# Editing a nanobody against a bacterial tetratricopeptide repeat protein

The target is a bacterial tetratricopeptide repeat protein: MNFEAFTNSLSQAVPSKELSVYLQSLWYDGKGDWNKAHTIIQDMEDETGSWIHAYLHRKEGDKWNANYWYTRASKSMPHYDLEQEWEEIVKALL

The starting nanobody, numbered sequentially along its chain, is: QVQLVESGGGLVQAGGSLRLSCAASGRTSNISTMAWFRQAPGKEREFVAAVTRRRRTNYADSVKGRFTISRDNAKNTVFLQMNSLKPEDTAVYYCAAREKFGLAVEEEDFDYWGQGTQVTVSS

A model of the two together, with the target as the first chain:
Amino acid sequence: MNFEAFTNSLSQAVPSKELSVYLQSLWYDGKGDWNKAHTIIQDMEDETGSWIHAYLHRKEGDKWNANYWYTRASKSMPHYDLEQEWEEIVKALL
Amino acid sequence: QVQLVESGGGLVQAGGSLRLSCAASGRTSNISTMAWFRQAPGKEREFVAAVTRRRRTNYADSVKGRFTISRDNAKNTVFLQMNSLKPEDTAVYYCAAREKFGLAVEEEDFDYWGQGTQVTVSS
């Protein structure tokens, strides 16, 4: 699945069952369902899970918690907008 | 506060085209997603199309291939180009906007709403 197909799928009611847990989280966030996105990823402690976790906390405005998770992902908080980061994470995982 | 004003509605024959515009004013720097919804008489308001600041789009299946959403970020204006119009496209079309990023299809996810513009497609 390429990025265009992933983005187009946001019009559907549920994500494809074949998407990774990371991509399912980003799918719900891309649809605008922050709570579902967070629930899916909240217990993932690896670098990828931490990156999505950080992004979600930056989106909600919790910059202290977001920075904690960016550090665990071996990253720093971006200066560019949330939509660009969402695209970056999705493309890295497709 | 953000105000949304639609224009471009009217009467058109089936197979024709219309272009709707929605201008946003006020505190517009925080707007991420703009969208069009429509409500036909006796029906619930339904999603038509959305576009993000980076111009990613999402369309209802009933309008894919016929409608094109676009936006001019410098003018804070969203457009809906409606081609190959059918009588079932007759509705009041509403502009909507939200501050947080997302290609939301649910009306509850939108923070600001216009007053609507009537589109009537005659057979």

All structures and binding effects described here are computed predictions, not experimental measurements.

Mutant 1. R54→K, in the binder's CDR2, is predicted to destabilize the complex. The arginine lies against target E83 and Q84, makes a backbone hydrogen bond to E83 and forms a salt bridge with target E87. With lysine, the nanobody cannot be placed reliably. Since the charge is conserved, side-chain shape or hydrogen-bonding geometry probably matters here.

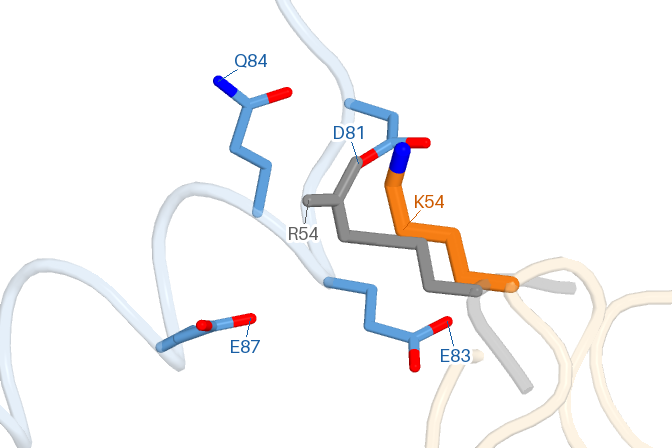
Binder edit R54→K near target D81, E83, Q84 and E87, with the old side chain gray, the new one orange and target residues blue. These views use one predicted model apiece and draw its polar contacts as dashes; only those that persist from model to model count as bonds in the text.

Mutant 2. R53→N/T57→N/F101→L underperforms the incumbent, still the starting design, in silico. In CDR2, R53 only grazes target E83 and T57 has no steady partner, whereas F101 in CDR3 rests against target E83 and W86 and hydrogen-bonds through its backbone to target K59. The mutant has no well-defined binding mode. Losing the aromatic ring is a plausible cause, but the three edits cannot be separated.

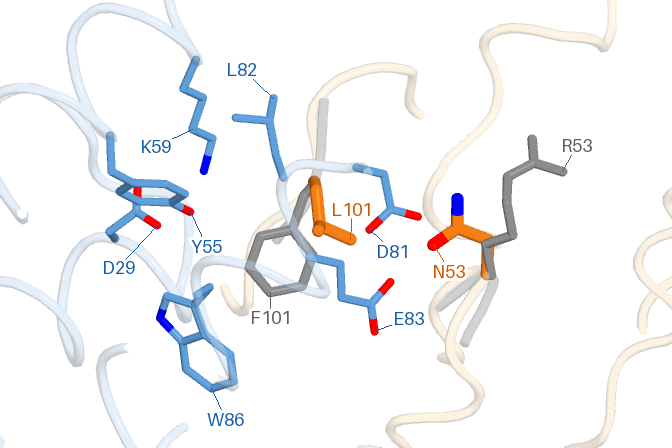
F101→L and R53→N overlaid on the incumbent's pose, with target residues including K59, D81, E83 and W86.

Mutant 3. R54→V/R56→T/L103→F is disfavored by the calculation. Binder R56, in CDR2, contacts target F3 and pairs with target E83 and E87, while L103 in CDR3 touches target L10 and shares a backbone hydrogen bond with target G30. The mutant's placement is uncertain. Removing two arginines from an acidic patch may be costly, and the phenylalanine cannot be judged on its own.

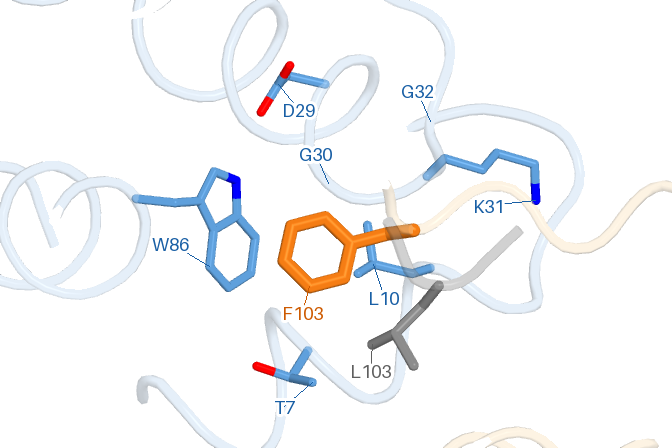
L103→F overlaid on the incumbent's pose, with target residues including T7, L10, G30 and W86.

Mutant 4. L103→Y is predicted to be neutral, and the incumbent stays. Tyrosine keeps the leucine's contacts with target L10 and G30 and also reaches target T7 and W86. Elsewhere, binder R56 loses its salt bridge to target E83 and sits near the like-charged target K91, binder N58 leaves target S11, and binder A104 loses its backbone hydrogen bond with target K31. The gains and losses appear to cancel.

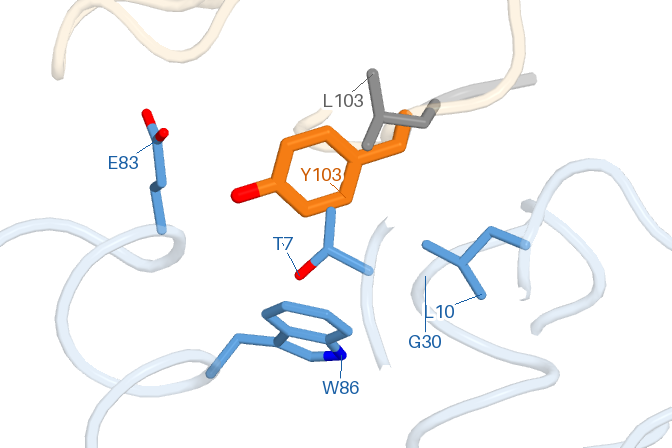
L103→Y with target T7, L10, G30, E83 and W86.

Mutant 5. L103→A is predicted to be deleterious, and no dependable arrangement of the complex emerges. Alanine could in principle keep the backbone bond to target G30, so the result suggests that the leucine's nonpolar bulk against target L10 matters too.

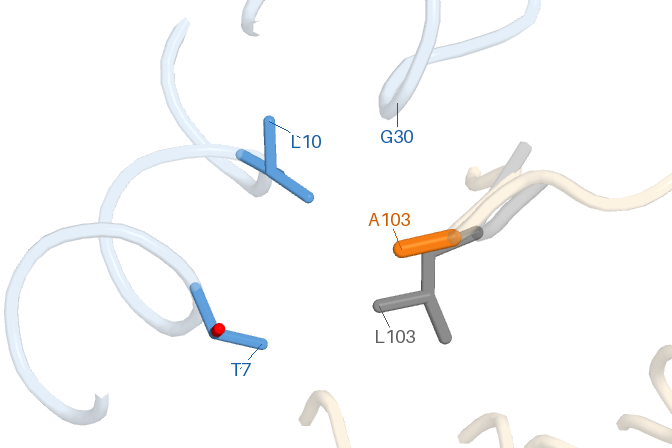
L103→A with target T7, L10 and G30.

Mutant 6. N58→Y, in CDR2, is inferior by the score. The asparagine sits against target S11, and with tyrosine the docking becomes uncertain. A large ring may fit poorly there, though there are no trustworthy new contacts to confirm this.

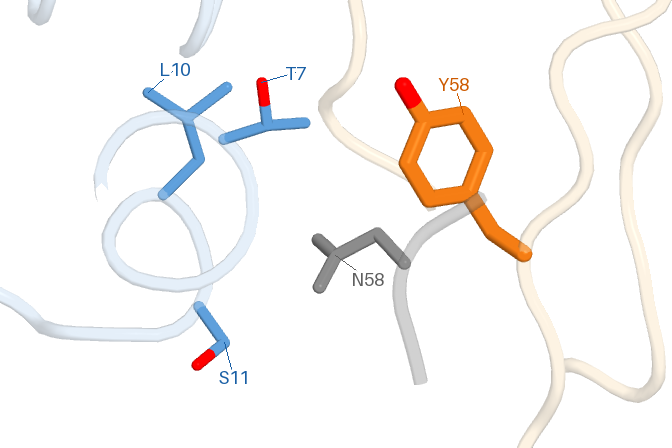
N58→Y with target T7, L10 and S11.

Mutant 7. With R54→N/N58→Y/A104→E, the complex is predicted to be destabilized, and its geometry is unresolved. The mutant gives up the arginine that pairs with target E87 and adds an acid in CDR3, where the alanine's backbone bonds to target K31. N58→Y is already unfavorable alone, so we learn little about the other two edits.

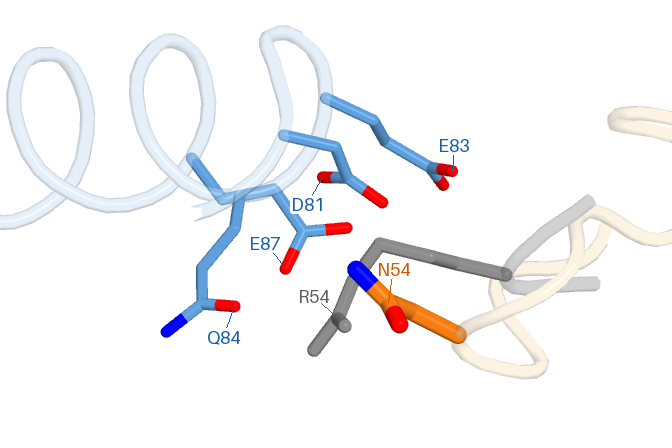
R54→N with target D81, E83, Q84 and E87.

Mutant 8. L103→Q underperforms in silico, leaving the nanobody without a convincing placement. Glutamine is roughly as large as leucine but ends in a polar amide, which is probably a poor partner for the hydrocarbon side chain of target L10.

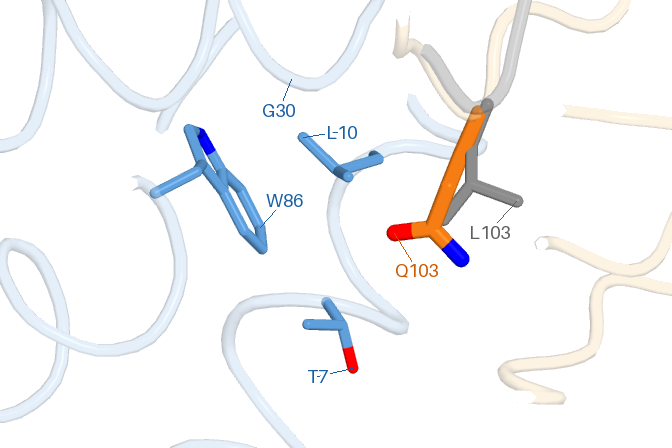
L103→Q with target T7, L10, G30 and W86.

Mutant 9. T52→K/N58→D/F101→H is disfavored by the calculation. In the incumbent, T52 of CDR2 touches and hydrogen-bonds to target E83. The edits replace that short hydroxyl side chain with a long cation, put a charge beside target S11 and offer target W86 a more polar ring. Any of these could hurt, and the modelled complex is too uncertain to say which.

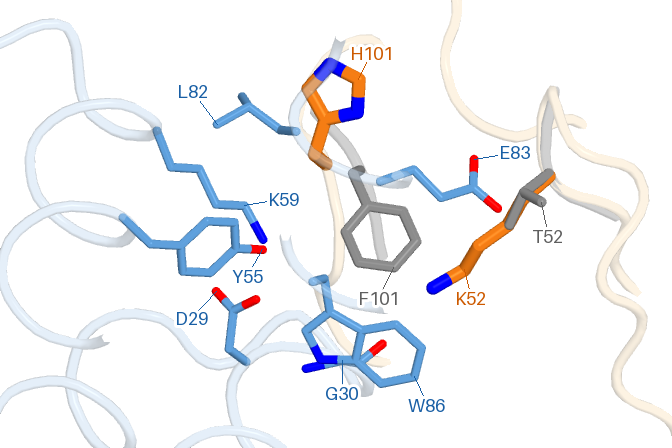
F101→H and T52→K overlaid on the incumbent's pose, with target residues including K59, L82, E83 and W86.

Mutant 10. L103→P is predicted to destabilize the complex and yields no settled binding mode. Proline has no amide hydrogen, restricts the loop and has less reach than leucine, so it may compromise both the backbone pairing with target G30 and the contact with target L10.

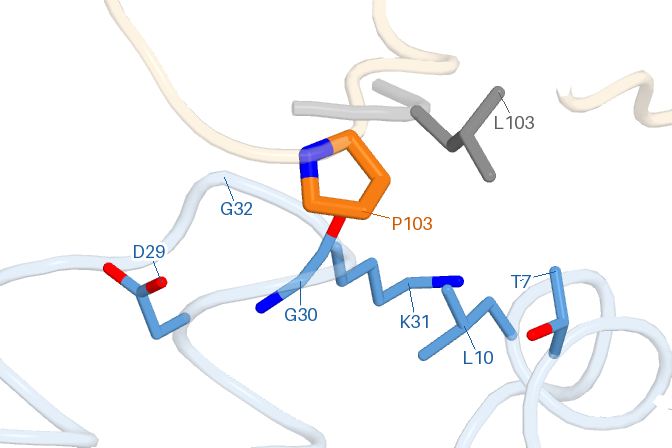
L103→P overlaid on the incumbent's pose, with target T7, L10 and D29 through G32.

Mutant 11. F101→N is predicted to be deleterious, so the starting design remains the incumbent. The mutant cannot be docked with confidence, and here the change at binder position 101 is isolated. A small amide presumably cannot replace the broad surface that the phenyl ring lays against target E83 and W86.

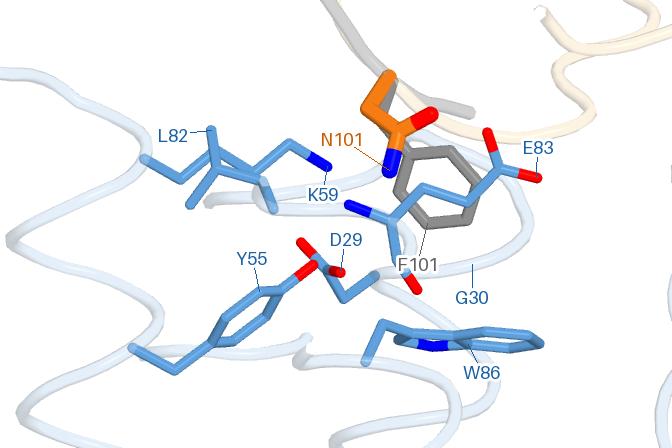
F101→N overlaid on the incumbent's pose, with target residues including Y55, K59, E83 and W86.

Mutant 12. G102→H/L103→Y/D109→A, all in CDR3, outperforms the incumbent in silico, and all three edits are carried forward. Where the glycine only brushes target G30 and G32, histidine rests against G32. The tyrosine keeps the contact with target L10 and the backbone bond to G30, adds packing against target G30 and W86, and hydrogen-bonds to target E83. Binder position 109 has no steady target contact before or after. As in mutant 4, the binder loses its links from R56 to target E83 (the salt bridge), N58 to target S11 and A104 to target K31. Since L103→Y alone is neutral, the gain seems to need at least one of the other edits, perhaps to seat the tyrosine differently.

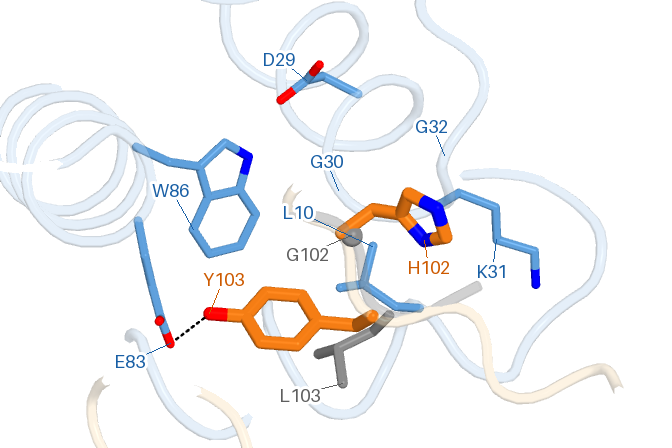
L103→Y and G102→H with target residues including L10, G30, G32, E83 and W86.

Mutant 13. K100→E, in CDR3, is predicted to stabilize the complex and joins the incumbent. Both the old and the new side chain lie against target K59. The likely explanation is electrostatic: a lysine beside a lysine gives way to an acid that can attract it.

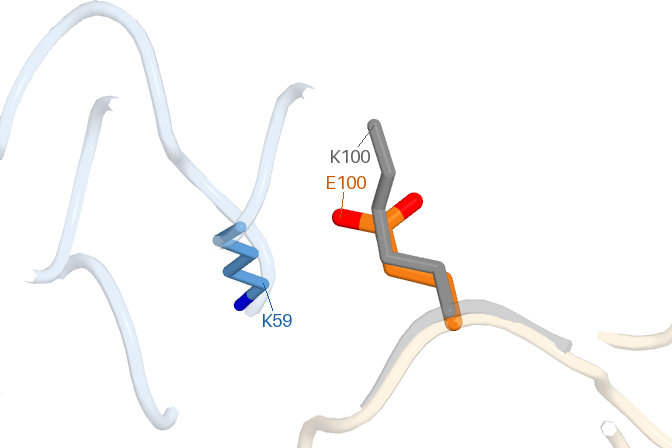
K100→E with target K59.

Mutant 14. T52→Q is predicted to be strongly deleterious and is not kept. Glutamine still touches target E83, but the threonine's hydrogen bond to it is gone. Although glutamine can donate hydrogen bonds, its greater length probably puts the donor in the wrong place.

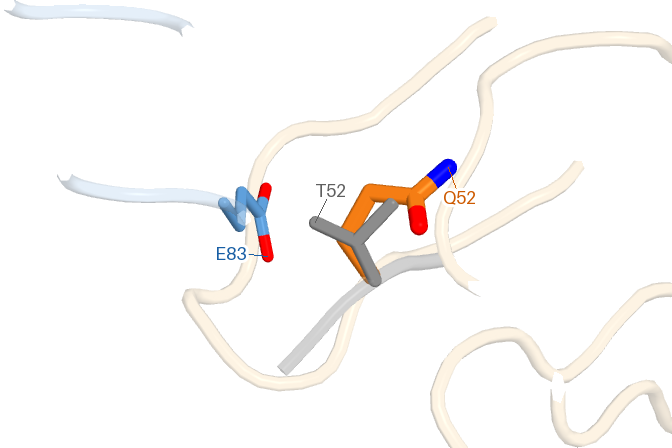
T52→Q with target E83.

Mutant 15. R53→K is about level by the score, leaving the incumbent unchanged. The arginine makes only glancing contact with target D81 and E83, and the lysine only with E83. This looks like a peripheral position where either cation will do.

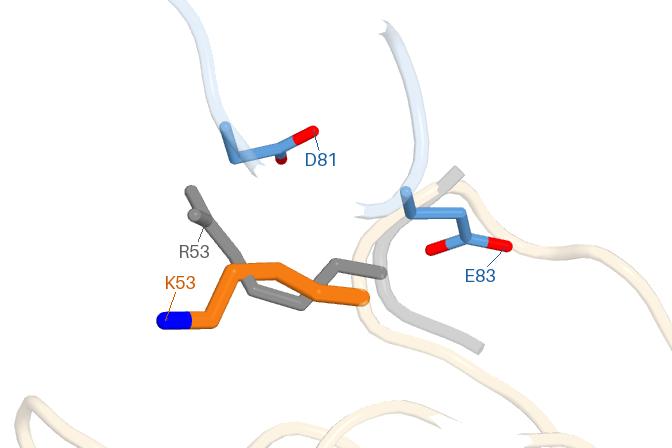
R53→K with target D81 and E83.

Mutant 16. R54→M is favored by the calculation and is carried forward. In this incumbent, the arginine lies against target E83 and Q84 and hydrogen-bonds to Q84, without its original salt bridge to target E87. Methionine keeps the packing and trades the Q84 bond for a backbone hydrogen bond to E83. A flexible, uncharged chain appears to suffice in this background. The contacts do not explain why lysine fares poorly in the starting one.

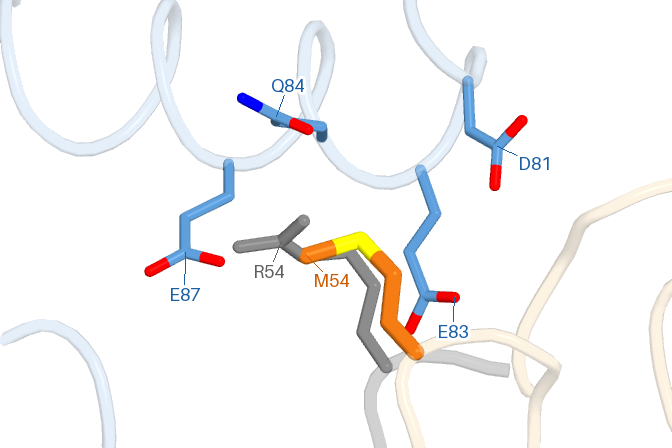
R54→M with target D81, E83, Q84 and E87.

The best design overall carries R54→M/K100→E/G102→H/L103→Y/D109→A. It is far superior to the start by the score, and its interface is predicted with confidence.

Its sequence is: QVQLVESGGGLVQAGGSLRLSCAASGRTSNISTMAWFRQAPGKEREFVAAVTRMRRTNYADSVKGRFTISRDNAKNTVFLQMNSLKPEDTAVYYCAAREEFHYAVEEEAFDYWGQGTQVTVSS

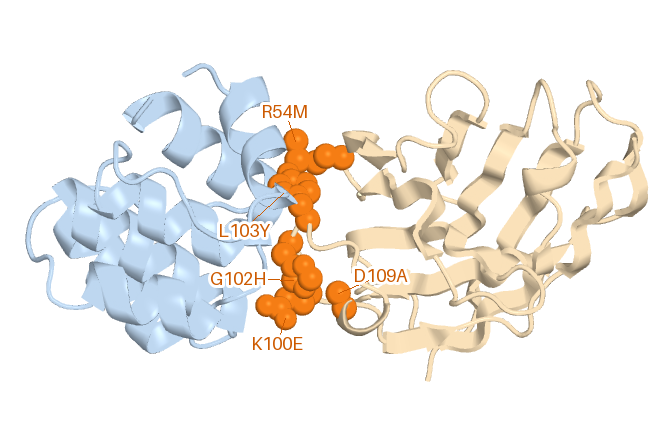
The whole final complex, with the target pale blue, the binder pale orange and side chains that differ from the start as orange spheres.

The predictions favor a binder that surrounds target E83 and covers the neighboring nonpolar surface. In CDR2, that means a short hydrogen-bonding threonine at 52, a methionine at 54 lying along target E83 and Q84, and an arginine at 56 that touches target F3 and pairs with target E87, although R56 is never edited alone. In CDR3, they favor an acid at 100, which forms a salt bridge with target K59 in the final model, and an aromatic ring at 101 against target L82, E83 and W86. Binder position 103 calls for a large, mostly nonpolar side chain against target L10, with its backbone bonded to target G30. Tyrosine there also reaches target W86 and E83, but comes out ahead only in the company of H102 and A109.

The predictions argue against glutamine at binder position 52, lysine at 54, tyrosine at 58, a positive charge at 100, a small polar residue at 101, and alanine, glutamine or proline at 103. Acidic as the patch around target E83 is, close fit and well-placed hydrogen bonds appear to count for more than positive charge alone.